The target is SAMN05661012_01175, a UPF0102 protein from Chitinophaga. The site spans a helix face, the edge of a neighbouring sheet and nearby loops, with hydrophobic residues at its centre and charges around the rim.

Target sequence: MFTHLDLGKKGEEIAQAHFLAQDYIILCTNWKMGRREIDLIVRKEECLVFVEVKTLISDLWGYPEKNVTPAKIRAIQAVADGYMNRMKILPKRIRFDIVSITFRKDGSHELVHFEDCF

Starting binder, a nanobody: QVQLVESGGGSVQAGGSLRLSCAASGVISNIHQSGWFRQAPGKQREFVAAINNDTGIPYYADSVKGRFTITRDNAKNTMYLQMDSLKPEDTAVYYCNADTIGGGGPSYKYWGQGTQVTVSS

This is the structural model for those sequences.
């Protein structure tokens, strides 16, 4: 049985393994700028990807949670700009992804990867 | 050029342990991340573990977490995979890899030749 803290940590670990299995390199986890955070920053070839990881518990089959408000989008984009400036990274392409992980009560999970969401 | 040489593979009974090594040589200053993948006959290559070369932060596939430990000896430019509580489903050819990053340019992936791990019931 997962607590809310354990659930978020487990979801982030599942997302990390997902990107590593897809030949991405993890550059940073939980990058913070002030009160804003990007959960995962990965790279594959010349594409830099900023990832929001969402988790929930549900036994309902259907569309996974991918809701991100316009304010959250702007916050993520600002933190991403700060990251690239601080690390002096000039990628050819930038992508913003959502990884949604639904935990079932039986201990299983489903992962859905939404590429290029914003 | 980066060269990667694996060692430490072999046969072991279920519940046993093995330690894999991956020695890196050549132009190694740009290696950002090193790791292990495995491939069983008739299956797709599967991520096992990775380690960030600068911070030492490890990452694991869910199937091996708690049983495998990845570490790095920077003085020897060698990465290790300690594999405990081995199961028959861990049987595979294990490949080490190294990923380099060139300041916003392309990254390169280097692979070892692989080492066989066989776990008997």
């Amino acid at each position: 049985m997962f607590t809310h803290l354990d659930l978020g940590k487990k979801g982030e670990e599942i997302a990390q393994a997902h990107f590593l299995a897809q030949d991405y390199i993890i550059l940073c986890t939980n990058w913070k700028m002030g009160r804003r955070e990007i959960d995962l920053i990965v790279r594959k070839e010349e594409c830099l990807v900023f990832v929001e990881v969402k988790t929930l518990i549900s036994d309902l089959w259907g569309y996974p949670e991918k809701n991100v408000t316009p304010a959250k989008i702007r916050a993520i984009q600002a933190v991403a700009d700060g990251y690239m400036n601080r690390m002096k990274i000039l990628p050819k392409r930038i992508r913003f992804d959502i990884v949604s992980i639904t935990f079932r009560k039986d201990g299983s999970h489903e992962l859905v990867h939404f590429e290029d969401c914003f | 050029q980066v060269q990667l040489v694996e060692s430490g593979g072999g046969s072991v009974q279920a519940g046993g342990s093995l330690r894999l090594s991956c020695a890196a040589s050549g132009v190694i200053s740009n290696i950002h991340q090193s790791g292990w993948f495995r491939q069983a006959p008739g299956k797709q290559r599967e991520f096992v573990a990775a380690i960030n070369n600068d911070t030492g932060i490890p990452y694991y596939a869910d199937s091996v977490k708690g049983r495998f430990t990845i570490t790095r000896d920077n003085a020897k430019n060698t990465m290790y995979l300690q594999m405990d509580s081995l199961k028959p489903e861990d049987t595979a050819v294990y490949y080490c890899n190294a990923d380099t990053i060139g300041g916003g340019g392309p990254s390169y992936k280097y692979w070892g030749q692989g080492t066989q791990v066989t776990v008997s019931s």

All structures and binding changes here come from a computational model, not from measurement. Numbering is sequential along each chain, rather than by an antibody scheme.

At the start, binder His32 and Gln33 hydrogen-bond to the backbone of target Ile26, while binder Phe47, Ala50 and Tyr59 gather around target Leu20. CDR3 runs across target Ile25 toward Arg43 and Glu46. Each step mutates the parent sequence, meaning the best binder so far.

## Step 1: positions 52 and 105

Asn52→Met with Gly105→Tyr is a large predicted setback. In the parent, Asn52 grazes target Ile26 and the Gly105 backbone hydrogen-bonds to target Arg43. The mutant cannot be placed reliably. Perhaps the loop needs glycine's flexibility, though neither mutation is tested alone.

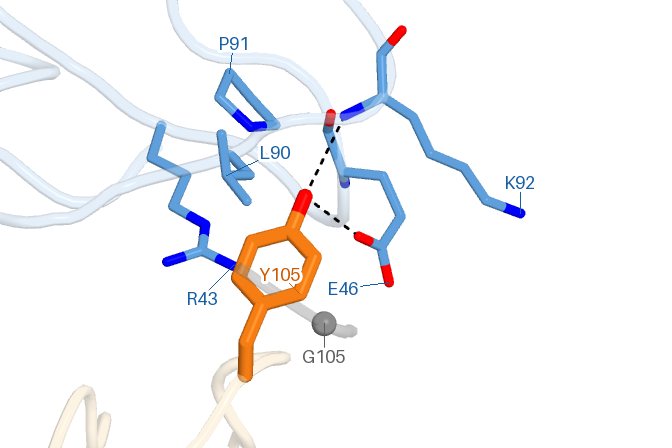
Gly105→Tyr near target Arg43, Glu46 and Leu90, with the old residue gray, the new one orange and target residues blue. Here and below, any dashes link polar atoms that lie close in one sampled model; the text goes by what most predictions agree on, which may be fewer bonds.

## Step 2: positions 33, 59, 101 and 106

Gln33→Ala, Tyr59→Arg, Ile101→Met and Pro106→Val badly hurt predicted binding. The original residues touch target Gln16, Leu20, Ile25, Ile26 and Glu46, spanning much of the site. No convincing complex forms without them, and the blame cannot be divided.

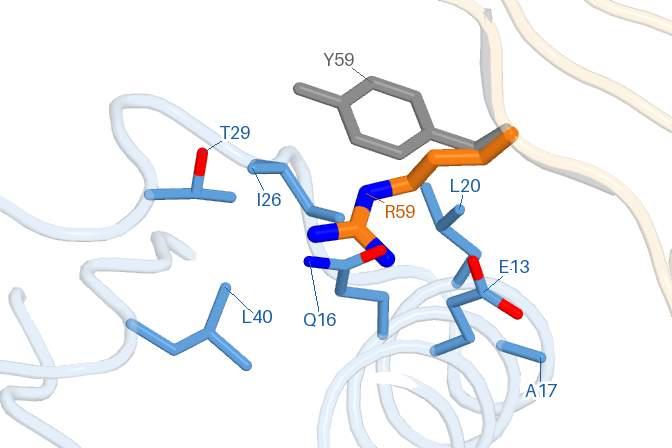
Tyr59→Arg, overlaid on the parent pose, near target Gln16, Leu20 and Ile26.

## Step 3: positions 33 and 101

With Gln33→Pro and Ile101→Thr, the modelled grip is far worse. Both parent residues lie against target Ile25, and the mutant has no dependable pose. Proline may distort CDR1 where it meets the target strand, while threonine offers less hydrophobic surface.

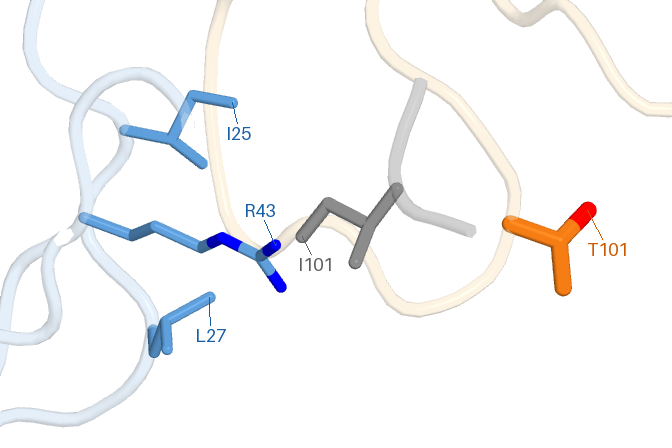
Ile101→Thr, overlaid on the parent pose, near target Ile25, Leu27 and Arg43.

## Step 4: positions 104 and 109

With Gly104→Met and Lys109→Arg in place, the predicted hold tightens. Position 104 trades a backbone hydrogen bond to target Arg43 for packing against target Leu90. Where lysine bonded to the backbone of target Asp23, arginine forms a salt bridge, a natural pairing of guanidinium and carboxylate. Binder Ser107 also gains hydrogen bonds to the backbone of target Glu45. Both mutations are carried forward.

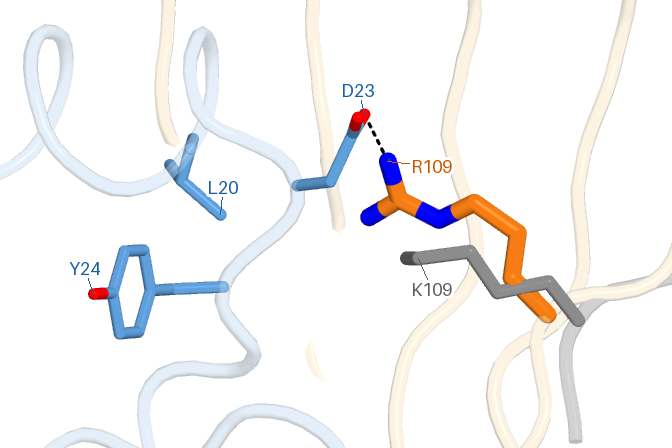
Lys109→Arg beside target Leu20, Asp23 and Tyr24.

## Step 5: positions 33, 59, 106 and 107

Following Gln33→Ile, Tyr59→Gln, Pro106→Ile and Ser107→Arg, computed binding is much weaker. In the parent, these positions hold the target's strand edge, helix and Glu45–Glu46 loop. The mutant's placement is too uncertain to show which loss matters.

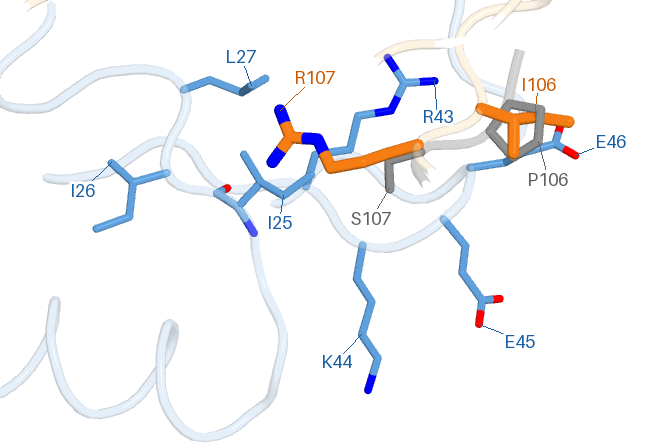
Ser107→Arg and Pro106→Ile, overlaid on the parent pose, near target Ile25, Glu45 and Glu46.

## Step 6: positions 50, 59, 106 and 107

Given Ala50→Met, Tyr59→Asp, Pro106→Val and Ser107→Pro, the nanobody is expected to bind far worse. No credible pose emerges. Ala50 and Tyr59 cover target Leu20, where extra bulk or a charge may fit poorly. Proline, lacking an amide hydrogen, could also upset Ser107's backbone pairing with target Glu45.

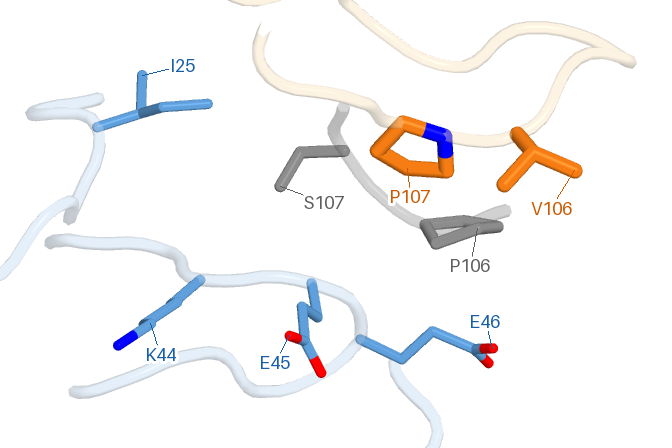
Ser107→Pro and Pro106→Val, overlaid on the parent pose, near target Lys44, Glu45 and Glu46.

## Step 7: positions 101, 104, 107 and 109

Ile101→Ser, Met104→Ile, Ser107→His and Arg109→Asn give a steep predicted decline. The parent residues engage target Ile25, Leu90, Glu45 and Asp23, respectively. Changing them together plausibly unmoors CDR3, and the model no longer settles on a complex.

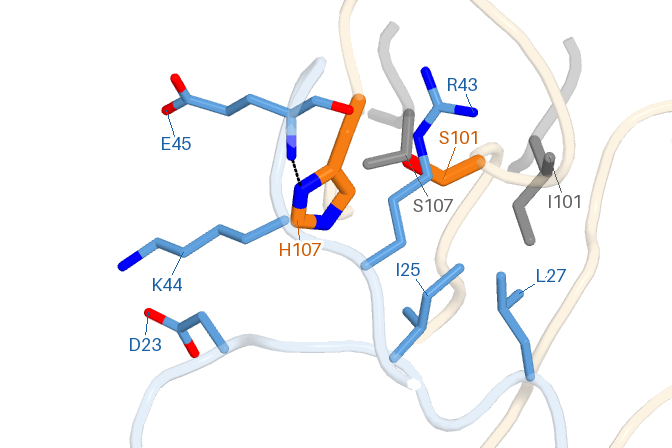
Ser107→His and Ile101→Ser near target Ile25, Arg43 and Glu45.

## Step 8: positions 101 and 107

Ile101→His with Ser107→Leu neither helps nor hurts predicted binding appreciably. Position 101 leaves target Ile25, and Leu107 only brushes target Glu45, where serine made hydrogen bonds. Binder His32 and Pro106 lose packing too. The contacts do not explain why this costs so little. The parent sequence stays.

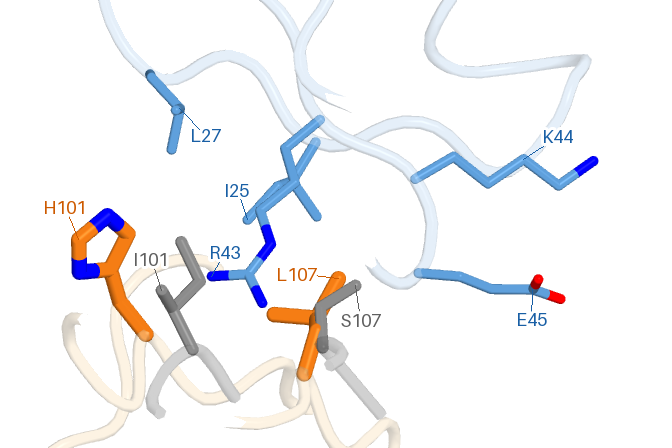
Ser107→Leu and Ile101→His near target Ile25, Leu27 and Glu45.

## Step 9: positions 103 and 104

With Gly103→Pro and Met104→Thr, the binder is predicted to grip better. Glycine's glancing contacts and methionine's packing on target Leu90 disappear, and neither replacement touches the target consistently. The gain may instead reflect the loop's shape. Both mutations enter the parent sequence.

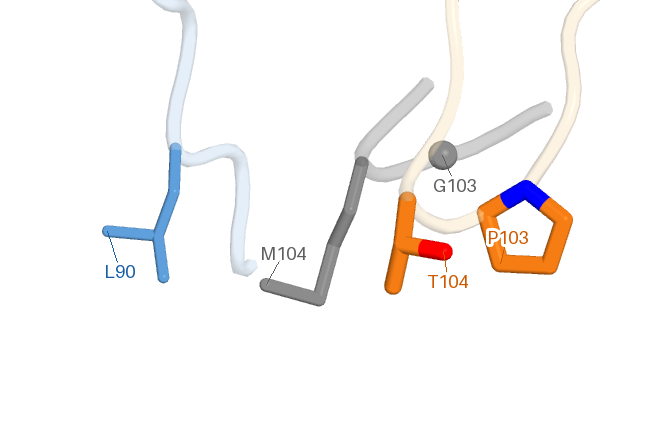
Gly103→Pro and Met104→Thr with target Leu90.

## Step 10: positions 32 and 52

Once His32→Tyr and Asn52→Val are present, the modelled hold loosens sharply. Tyr32 keeps histidine's contacts along the target strand and adds a hydrogen bond to the backbone of target Leu27. Position 52 loses only a faint contact with target Ile26. These changes do not account for the drop.

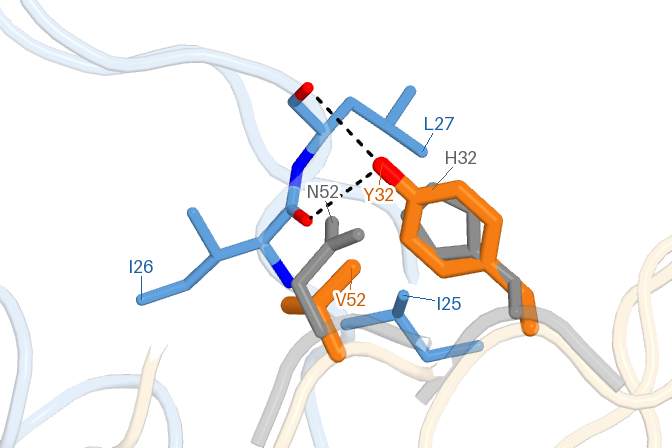
His32→Tyr and Asn52→Val near target Ile25, Ile26 and Leu27.

## Step 11: positions 32, 58, 101 and 102

After His32→Tyr, Pro58→Thr, Ile101→Phe and Gly102→Asp, predicted binding is stronger. Isoleucine reached only target Ile25, whereas the broader phenylalanine ring also covers target Leu27, Arg43 and Ile89. Tyr32 bonds to the target backbone at Leu27 instead of Ile26. Asp102 skims target Arg43, and position 58 remains out of contact.

Elsewhere, binder Phe37 meets target Ala21, binder Pro103 meets target Ile89, and binder Asp62 forms a salt bridge with target Lys10. The ring is an attractive explanation, but it is not isolated. All four mutations are kept.

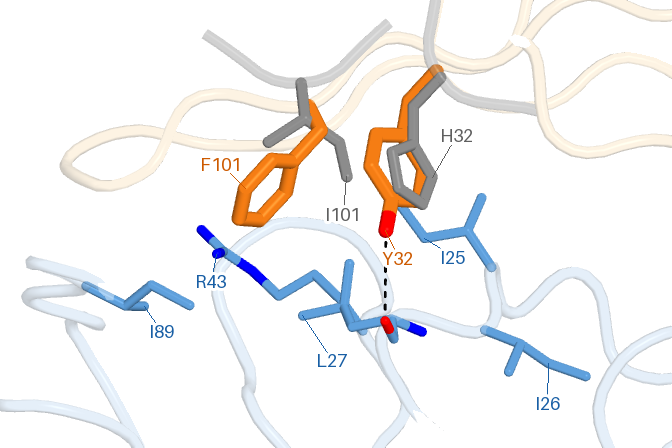
Ile101→Phe and His32→Tyr near target Ile25, Leu27, Arg43 and Ile89.

## Step 12: positions 104 and 105

If the binder receives Thr104→Ser and Gly105→Glu, it is expected to bind much worse. In the current parent, Thr104 has come to rest against target Leu90. Serine, a methyl group smaller, loses that contact, and binder Pro103 loses its backbone bond to the same leucine. Glu105 retains glycine's backbone bond to target Arg43 but gains no salt bridge.

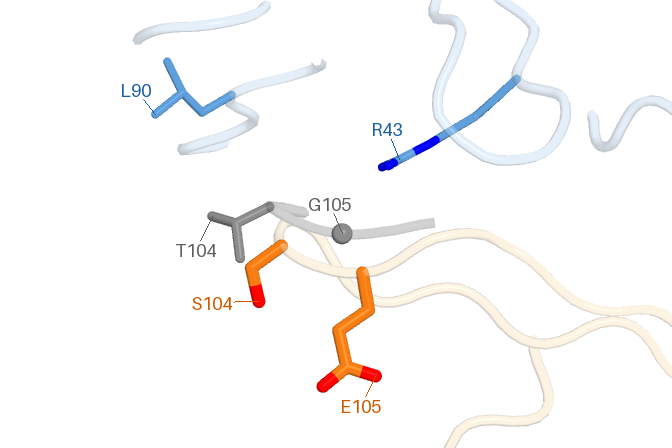
Gly105→Glu and Thr104→Ser near target Arg43 and Leu90.

## Step 13: positions 52, 53, 99 and 103

Asn52→Val, Asn53→Val, Asp99→Ala and Pro103→Gly are a predicted improvement on the parent. The valines add no contacts, Ala99 eases away from target Ile25, and Gly103 gives up proline's packing on target Ile89 and bond to target Leu90.

Binder Tyr32 shifts its hydrogen bond to target Ile26, Thr104 gains a backbone bond to target Arg43, and Arg109 loses its salt bridge. Removing a charge beside a hydrophobic residue may help, as may letting the loop resettle. All four are carried forward.

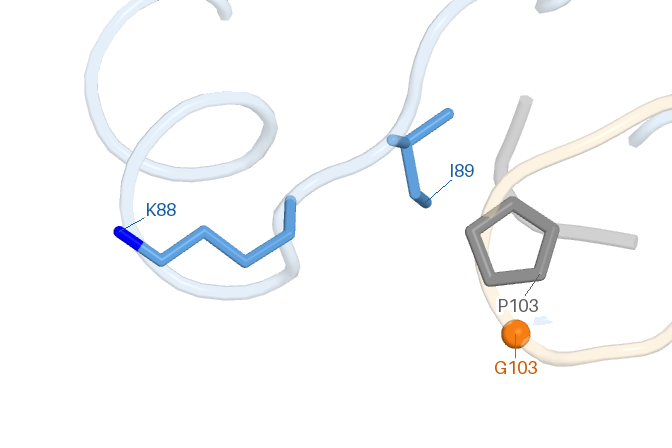
Pro103→Gly near target Lys88 and Ile89.

## Step 14: positions 59 and 106

Tyr59→Leu with Pro106→Glu severely hurts computed binding, and no reliable pose remains. Leucine may be too short to span target Gln16, Leu20 and Ile26 as tyrosine does. Glutamate puts a negative charge where proline sat against target Glu45 and Glu46, which could add repulsion.

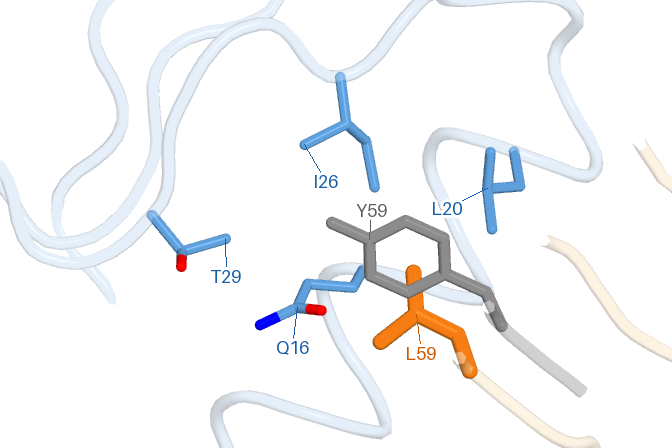
Tyr59→Leu near target Gln16, Leu20 and Ile26.

## Step 15: positions 30, 101, 103 and 106

With Asn30→Ser, Phe101→Leu, Gly103→Ser and Pro106→Thr, the modelled grip is about the same. Of the ring's partners, Leu101 keeps only target Ile25. Thr106 preserves proline's packing, and neither serine makes a lasting contact. Hydrogen bonds gained by binder Tyr32 and Ser107 may offset losses at binder Gln33 and Thr104. The parent sequence is unchanged.

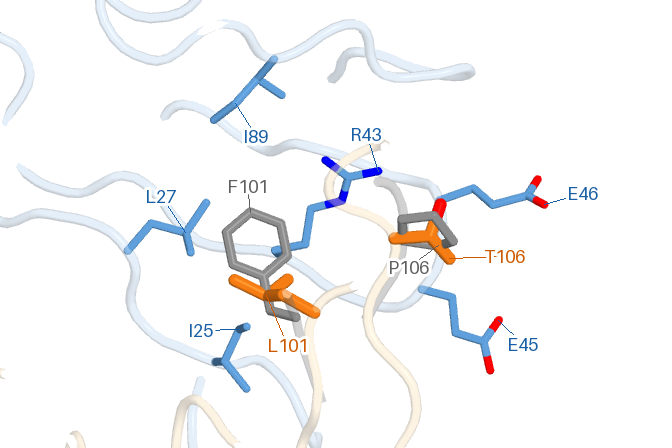
Phe101→Leu and Pro106→Thr near target Ile25, Glu45, Glu46 and Ile89.

## Step 16: positions 103 and 107

With Gly103→Glu and Ser107→Tyr present, the predicted hold slackens greatly. Tyr107 still touches target Ile25 and Glu45 but lacks serine's backbone pairing, while Glu103 stays as peripheral as glycine. Binder Thr104 loses target Arg43 and Lys88, and binder Gln33 loses target Tyr24, suggesting a disturbance that spreads beyond the mutations.

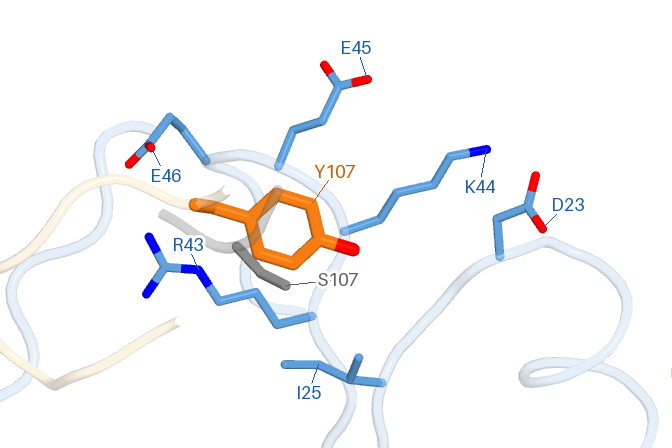
Ser107→Tyr near target Ile25, Arg43 and Glu45.

## Step 17: positions 59 and 107

Following Tyr59→Arg and Ser107→Arg, modelled binding is far weaker, with no trustworthy pose. Arginine probably substitutes poorly for a ring lying on target Leu20 and Ile26. Position 107 holds target Glu45 by its backbone, so an opposite charge need not help there.

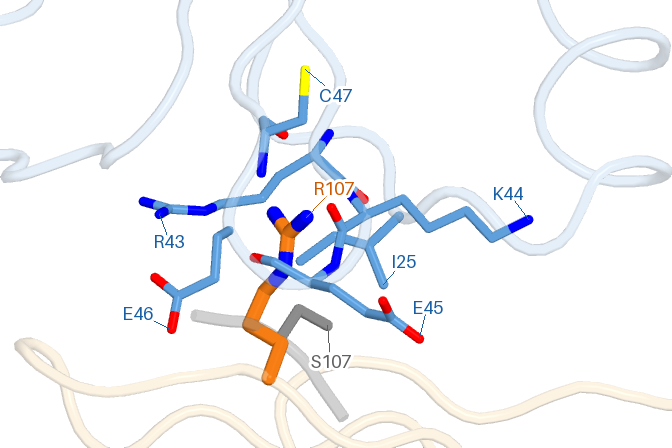
Ser107→Arg, overlaid on the parent pose, near target Ile25, Glu45 and Glu46.

## Step 18: positions 106 and 107

Given Pro106→Leu and Ser107→Ala, the binder is expected to bind much worse. The parent pair fits against target Ile25, Glu45 and Glu46, whereas the mutant cannot be positioned with confidence. Alanine could still make the backbone bond, so a change in loop conformation is one possible cause.

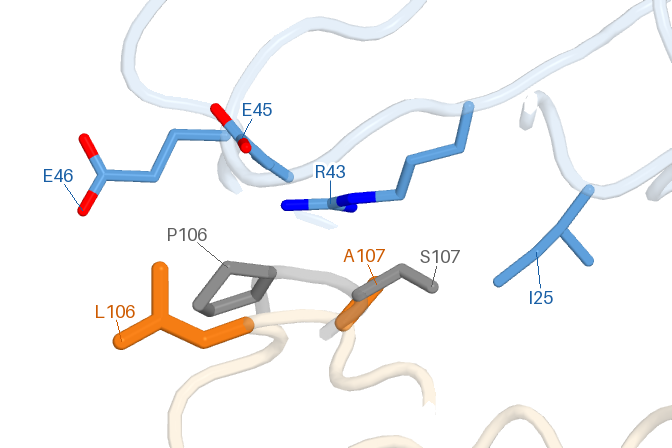
Ser107→Ala and Pro106→Leu near target Ile25, Glu45 and Glu46.

## Step 19: positions 32, 59, 101 and 105

Tyr32→Asn, Tyr59→Arg, Phe101→Tyr and Gly105→Leu are a large predicted regression. They remove rings from the target's strand and helix, add a hydroxyl near target Ile25 and Ile89, and replace the glycine bonded to target Arg43. Any of these could explain why no clear complex emerges.

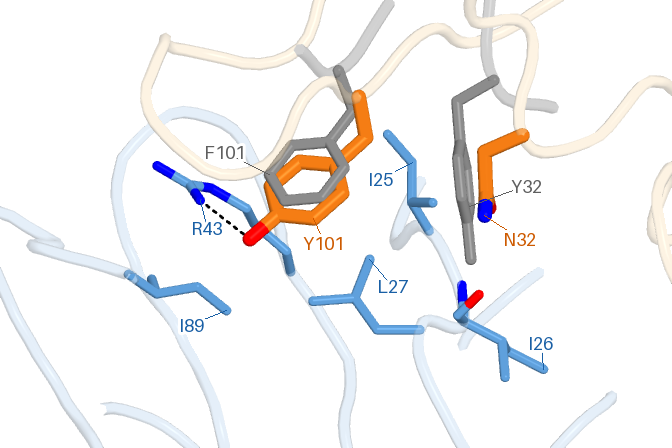
Phe101→Tyr and Tyr32→Asn near target Ile25, Ile26, Leu27 and Ile89.

## The resulting design

The best design comes from step 13 and is predicted to bind far better than the start, with a confidently modelled interface. It carries His32→Tyr, Asn52→Val, Asn53→Val, Pro58→Thr, Asp99→Ala, Ile101→Phe, Gly102→Asp, Gly104→Thr and Lys109→Arg.

Final sequence: QVQLVESGGGSVQAGGSLRLSCAASGVISNIYQSGWFRQAPGKQREFVAAIVVDTGITYYADSVKGRFTITRDNAKNTMYLQMDSLKPEDTAVYYCNAATFDGTGPSYRYWGQGTQVTVSS

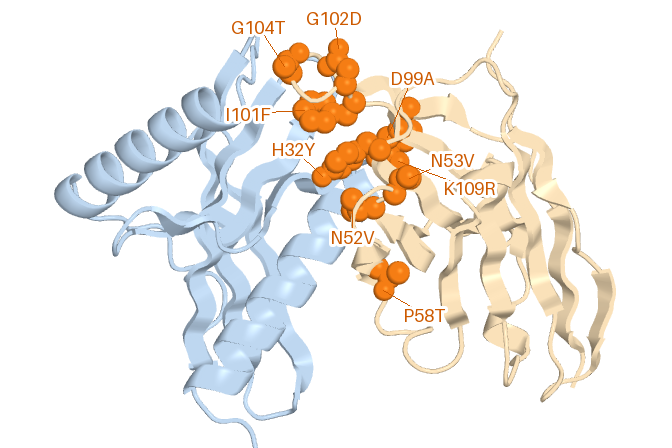
The final complex, with the target pale blue, the binder pale orange and side chains that differ from the start as orange spheres.

## What this target wants

The predictions favor covering target Leu20 and Ile25–Leu27 with hydrophobic surface while hydrogen-bonding to the exposed strand backbone. Binder Phe47, Ala50 and Tyr59 cover the helix, and Tyr32, Gln33 and Phe101 take the strand. Phenylalanine reaches furthest at 101, though leucine is tolerated in one combination. Tyr32 appears in both a gain and a large loss, so its value is uncertain.

At the rim, the favored design pairs binder Arg45, Asp62 and Lys65 with target Asp23, Lys10 and Glu13, and sets binder Arg109 against target Asp23. CDR3 meets target Arg43, Glu45 and Leu90 largely through its backbone, and does best with compact residues: Thr104, Gly105, Pro106 and Ser107.

The predictions argue against replacing binder Gln33, Tyr59 or Gly105, since every variant that does so fares far worse. They also discourage most changes at 106 and 107, including charged ones, with only Thr106 and Leu107 appearing in variants that break even. Because mutations always come in groups, these preferences are inferences from combinations.